Researcher: An aspartate sits among the hydrophobic side chains of a helix in bacterial acylphosphatase, the target of this nanobody.

Target sequence: MIKAMHFLITGLVQGVGFRYATREKAQQLGICGWVKNRADGRVELWAEGNAVALDQLTIWLQQGPPAARVDHVTIERADIKQYTEFQIKELT

Starting binder: QVQLVESGGGMVQPGGSLRLSCAASGFTFSEHDMSWVRRAPGKGPEWVSYIENENGDQIYADSVKGRFTISRDNAKNTLYLQMNSLKPEDTALYYCARRGDDGSSNGLYWGQGTQVTVSS

A model of the two together, with the target as the first chain:
């Protein structure tokens, strides 16, 4: 069963390869959706996948790529939008 | 308050076995999927295993398949990890974890962890 989750990631998370690393991880897990930088310095992420894939993504997000410092990960259930790929968005 | 308390860690030789337990309180345990996560020295968290809320599917990381068994007892609000054929690379602080999905902080609930050390 596919679920949708919405994430806000706080810390030193912009300018450290976070969005690229997130897309790579999402593609490995078969997760669709998007990731983008926010004007407030956070990273925002929408992920659609099965429960175990979303758990694996959530656990990876606790650290992110080597250059990042993740201070907080906020996650909420969301309504499925039926994304068919995982994109990096450039607009906030 | 969600609370998760891990126990059962210790020191063992390679090839040995340990059984970890996780006592859950502050939520309806039987309604939540659960995972084991480990953190080796100097490393980030690594997902180890997952079990569905009704003793459904059990899924394992490739590095532990065939050696580790996740299980749960919903009547006792307890999650287990049976670890057999332990290797030095299994040395880590082990946590049981529940995904947050209600906007609460950190996105993940986990306990203080229990240390597993595998050395000759």
């Amino acid at each position: 069963m596919i679920k949708a989750m919405h994430f806000l990631i706080t810390g030193l998370v912009q300018g450290v390869g976070f969005r690229y690393a997130t897309r790579e991880k999402a593609q490995q897990l078969g997760i669709c959706g998007w990731v983008k930088n926010r004007a407030d310095g956070r990273v925002e992420l929408w992920a659609e996948g099965n429960a175990v894939a979303l758990d694996q993504l959530t656990i990876w997000l606790q650290q992110g790529p080597p250059a990042a410092r993740v201070d907080h990960v906020t996650i909420e259930r969301a309504d499925i939008k039926q994304y068919t790929e995982f994109q990096i968005k450039e607009l906030t | 308050q969600v609370q998760l308390v891990e126990s059962g860690g210790g020191m063992v030789q390679p090839g040995g076995s340990l059984r970890l337990s996780c006592a859950a309180s502050g939520f309806t345990f039987s309604e939540h999927d659960m995972s084991w996560v480990r953190r080796a020295p100097g490393k980030g968290p690594e997902w180890v295993s997952y079990i569905e809320n009704e003793n459904g599917d059990q899924i394992y990381a490739d590095s532990v398949k065939g050696r580790f068994t996740i299980s749960r007892d919903n009547a006792k609000n307890t999650l287990y990890l049976q670890m057999n054929s332990l290797k030095p690379e299994d040395t880590a602080l082990y946590y049981c974890a529940r995904r947050g999905d209600d906007g609460s902080s950190n996105g993940l609930y986990w306990g203080q962890g229990t240390q597993v050390t595998v050395s000759s």

Binder I59, in CDR2, rests against target V52. Is binding enhanced by I59L?

Modeller: Every structure and outcome here is computed, with no experimental confirmation. Predicted binding is essentially unaltered, so the starting design remains the incumbent. Leucine also touches target V52, though binder Y50 and D101 lose some contacts.

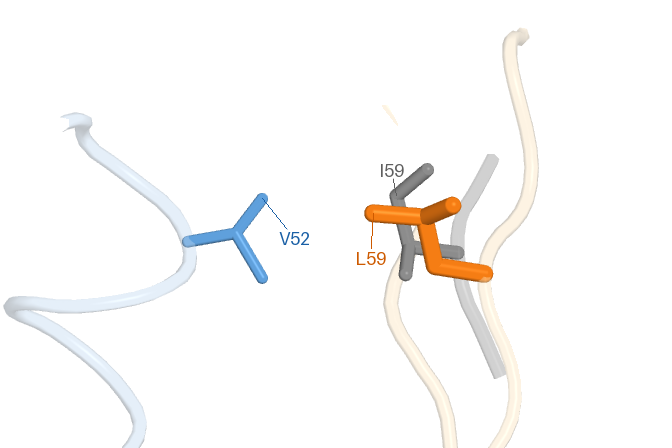
I59L is shown beside target V52, with the old side chain gray, the new one orange and the target blue. In every panel, a dashed line is a polar contact in that particular model; some don't hold up in repeat predictions, and the text doesn't count them.

Researcher: Binder G107, in CDR3, makes a backbone hydrogen bond with target V73. How does G107R compare with the incumbent?

Modeller: It is predicted to bind worse. Arginine reaches target H72, but the backbone bond disappears, perhaps because a side chain hinders close approach to that strand.

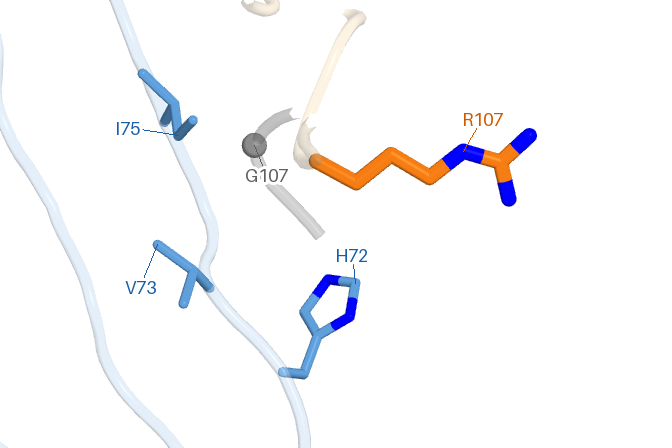
G107R is shown with target H72, V73 and I75.

Researcher: Binder R99, in CDR3, forms a salt bridge with that helix aspartate, target D55, touches target I75 and lies near the like charge of target K3. Would R99D disrupt binding?

Modeller: Yes, severely, in the prediction. No reliable pose emerges, but replacing a salt bridge with two facing acids is a likely cause.

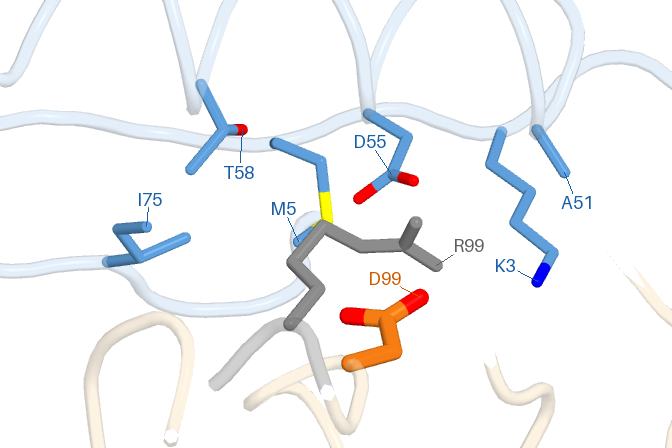
R99D is shown with target K3, D55 and I75.

Researcher: How does R99Y change binding, with a neutral ring replacing that partner of target D55?

Modeller: It sharply erodes predicted binding and leaves the pose uncertain. Avoiding repulsion seems insufficient, which suggests the positive charge itself matters.

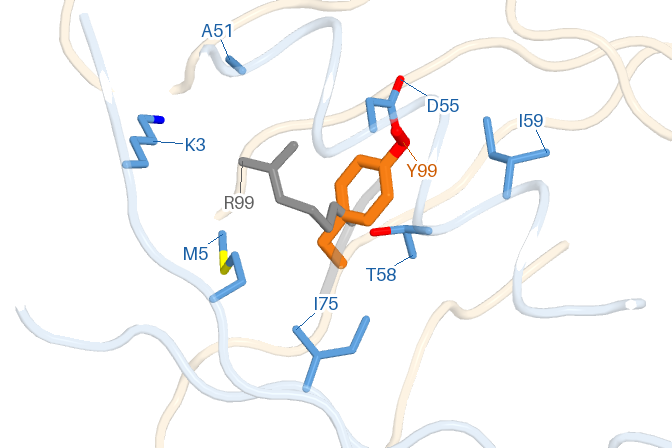
R99Y is shown with target K3, D55 and I75.

Researcher: Binder D102, in CDR3, only grazes target I75 and E76. Is the D102K design a weaker or stronger partner?

Modeller: Much weaker, as modelled, with no dependable pose. Such faint contacts don't explain the loss.

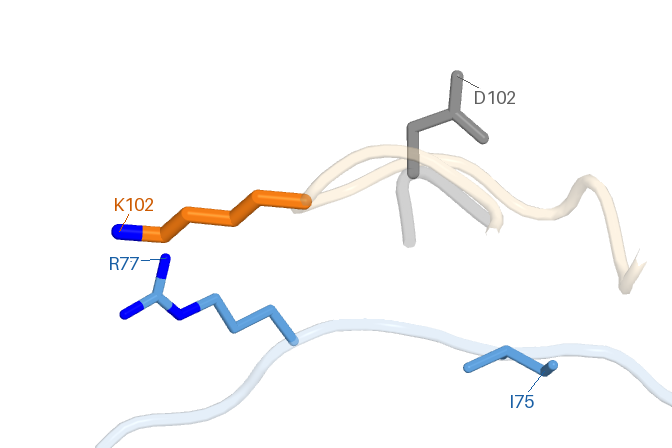
D102K is shown with target I75 and R77.

Researcher: Binder S105, also in CDR3, just brushes target V73. Is the binder improved by S105G?

Modeller: The prediction says so, and this becomes the incumbent. The glycine backbone hydrogen-bonds to target H72, while binder N106 loses its backbone bond with target V73. Glycine's flexibility may let the loop settle more comfortably.

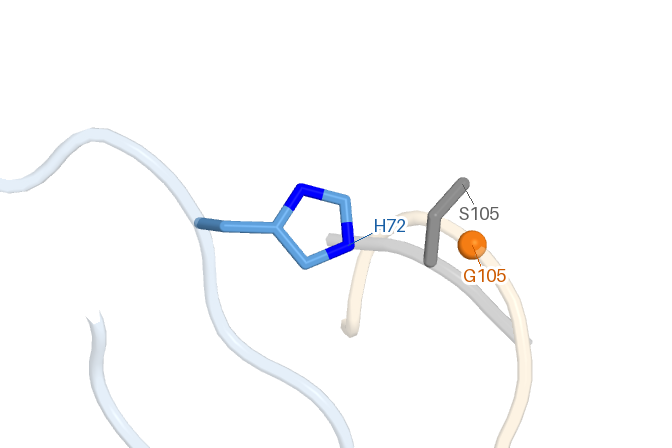
S105G is shown with target H72.

Researcher: With S105G carried forward, binder I59 still touches target V52. Does I59L enhance binding here?

Modeller: No, predicted binding is diminished. Leucine keeps that contact, but binder S35 loses a hydrogen bond to target D55, possibly through a small shift in the interface.

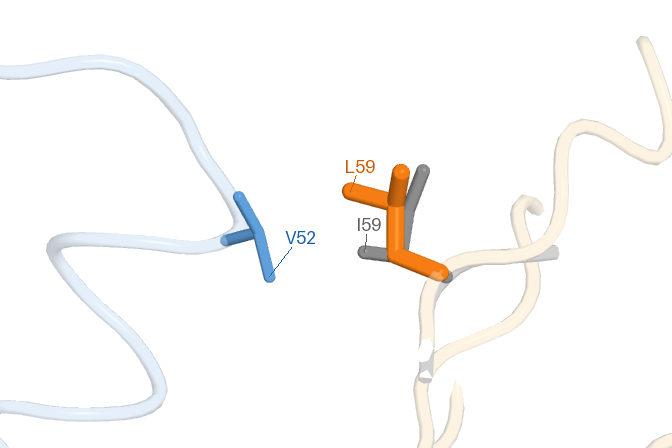
I59L is shown with target V52.

Researcher: Binder L108, in CDR3, nestles against T58, I59 and Q62 of the target helix. How does L108F compare with the incumbent?

Modeller: It is expected to bind worse. The ring meets target D55, T58 and I59, but binder G44 loses its backbone bond to target Q63, and binder Y50 leaves target D55. The added bulk may displace neighbouring contacts.

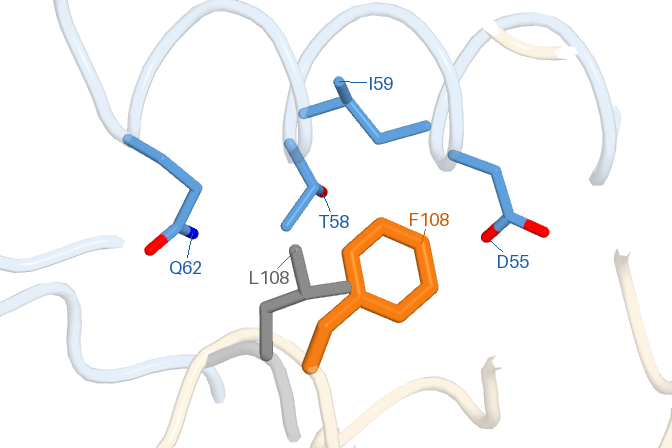
L108F is shown with target D55, T58, I59 and Q62.

Researcher: Would L108D, replacing the same helix-facing leucine, disrupt binding?

Modeller: Yes, predicted binding falls steeply, and the binder cannot be placed reliably. Burying a charge against the target's hydrophobic I59 is probably costly.

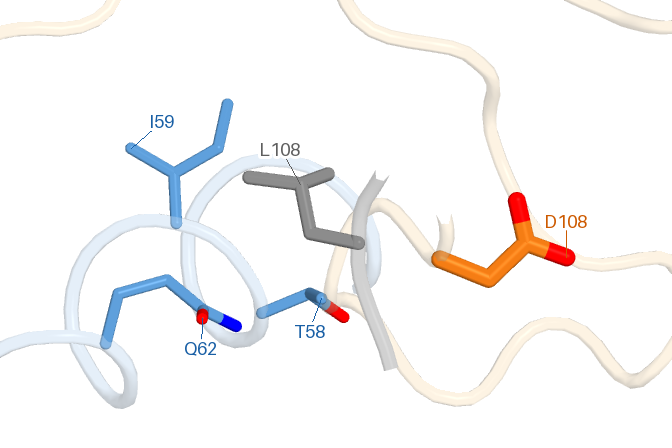
L108D is laid onto the earlier design's pose beside target T58, I59 and Q62.

Researcher: What does L108Y do at that helix contact?

Modeller: It erodes modelled binding. Tyrosine keeps leucine's partners and hydrogen-bonds to target D55, yet binder G44 and P45 lose their contacts with target Q63. As with phenylalanine, the ring seems too large.

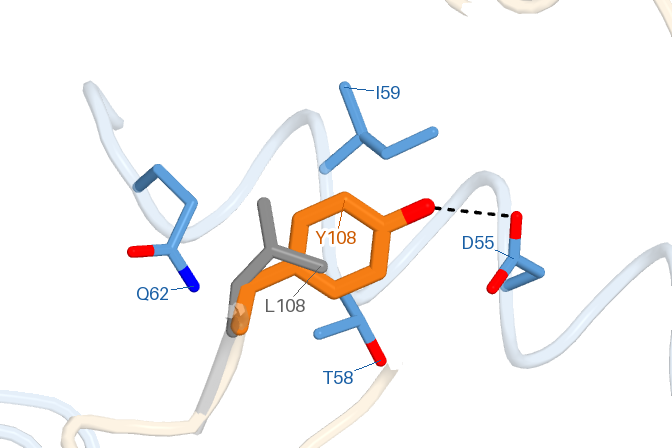
L108Y is shown with target D55, T58, I59 and Q62.

Researcher: Binder Y50, in CDR2, covers target A51, V52 and D55. Does Y50N make a weaker or stronger partner?

Modeller: Far weaker, by prediction, with no trustworthy pose. Small, polar asparagine probably cannot replace the ring's broad contact with the helix.

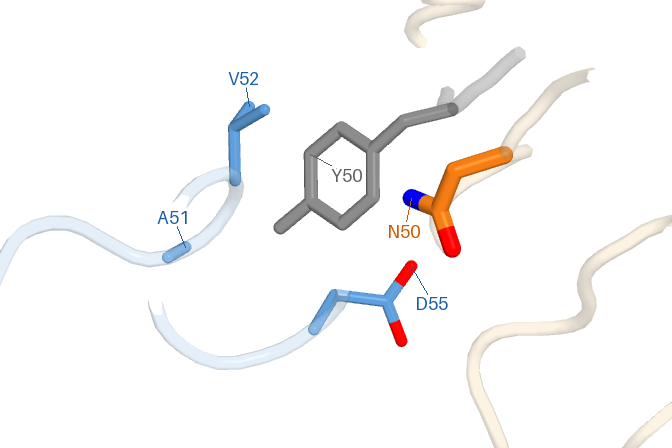
Y50N is shown with target A51, V52 and D55.

Researcher: Binder S35, in CDR1, hydrogen-bonds to target D55. Is S35F an improvement?

Modeller: It appears not; computed binding worsens. Phenylalanine touches target D55 and I59 but cannot supply that bond. Binder G44, P45 and Y50 also lose contacts, suggesting crowding.

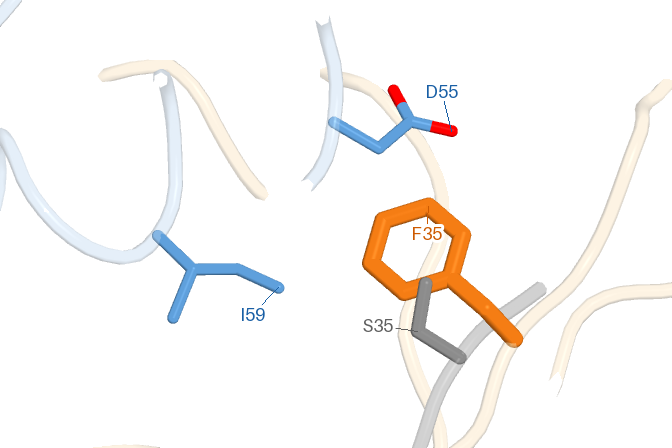
S35F is shown with target D55 and I59.

Researcher: Binder G107 still pairs with the backbone of target V73. Is binding enhanced by G107T?

Modeller: No, predicted binding is greatly diminished. Threonine hydrogen-bonds to the backbone of target V73 and T74 and touches target I75, but the backbone-to-backbone bond goes, as it does with arginine. Side-chain contacts seem a poor substitute.

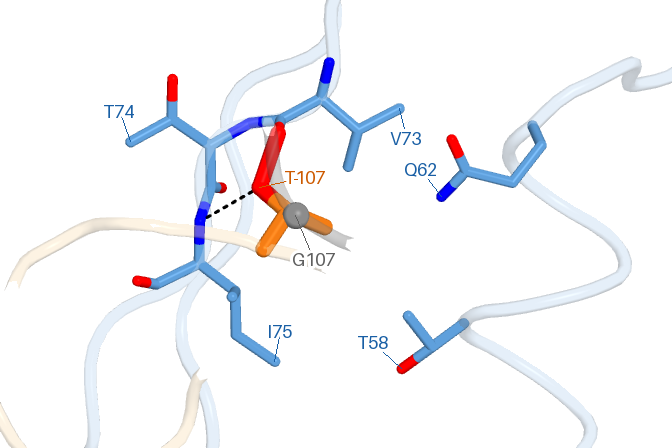
G107T is shown with target V73, T74 and I75.

Researcher: Binder I59 leans on target V52. Following I59P, how does the design compare with the incumbent?

Modeller: It is predicted to bind better and becomes the incumbent. Proline still touches target V52, while binder N106 loses a hydrogen bond to target H72 and binder L108 leaves target T58. The contacts don't explain the gain, though proline may usefully stiffen the backbone.

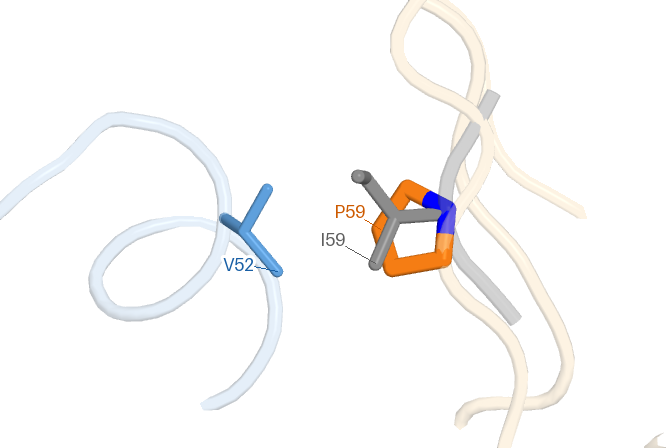
I59P is shown with target V52.

Researcher: With both mutations in place, binder R99 bridges to target D55 and touches target M5, T58 and I75. Would R99Y disrupt binding here?

Modeller: Yes, modelled binding is badly disrupted. Tyrosine lies against target L54, D55 and T58 without a salt bridge, and binder D101 loses its backbone bond with target R77. Arginine may also help position the loop.

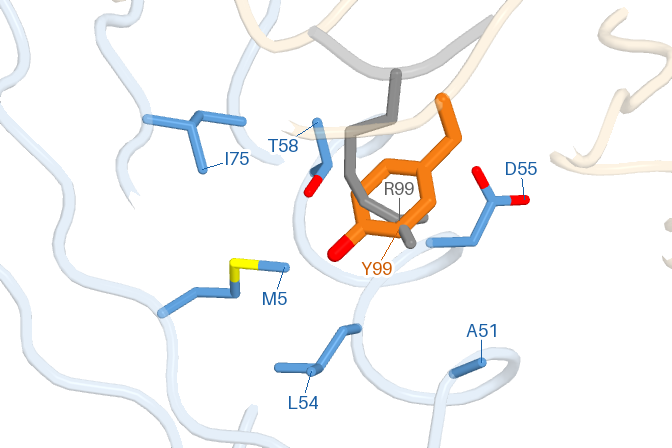
R99Y is shown with target M5, L54, D55, T58 and I75.

Researcher: Binder L108 now contacts target I59 and Q62. How does L108S change binding?

Modeller: It greatly erodes predicted binding, leaving no convincing pose. Serine is probably too small and polar for this patch.

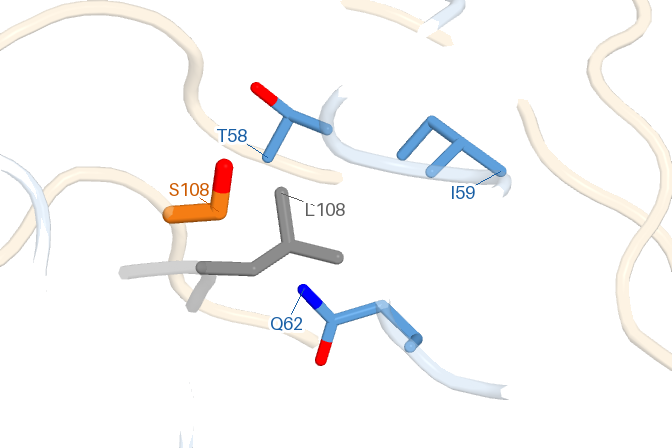
L108S is laid onto the earlier design's pose beside target T58, I59 and Q62.

Researcher: Which design is best overall?

Modeller: The one carrying S105G and I59P. It is predicted to bind far better than the start, and its interface is modelled with confidence.

Final binder: QVQLVESGGGMVQPGGSLRLSCAASGFTFSEHDMSWVRRAPGKGPEWVSYIENENGDQPYADSVKGRFTISRDNAKNTLYLQMNSLKPEDTALYYCARRGDDGSGNGLYWGQGTQVTVSS

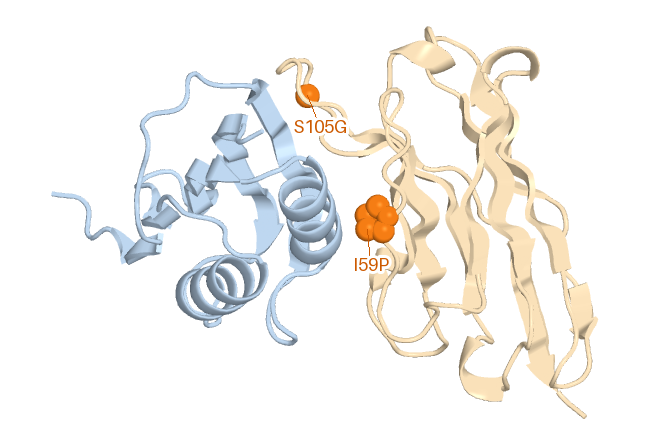
The final complex shows the target in pale blue and the binder in pale orange, with the changed side chains as orange spheres.

Researcher: What does this target want from a binder?

Modeller: Along the target helix, the predictions favor binder R99 for a salt bridge to target D55, and a small hydrogen-bond donor at binder S35. They favor the broad ring of binder Y50 over target A51 and V52, proline at binder position 59, and the medium-sized hydrophobic binder L108 against target I59. Binder framework residues V37, P45, W47 and W110 also line the helix, though no mutation tests them.

Along the target strand, they favor glycine at binder positions 105 and 107, whose backbones bond to target H72 and V73. Binder G103 and D101, both untested, extend that pairing to target I75 and R77, with binder D101 adding a salt bridge.

In the binder, the predictions argue against losing the positive charge at 99, reversing the charge at 102, adding a side chain at 107, placing rings at 35 or 108, and putting small polar residues at 50 or 108.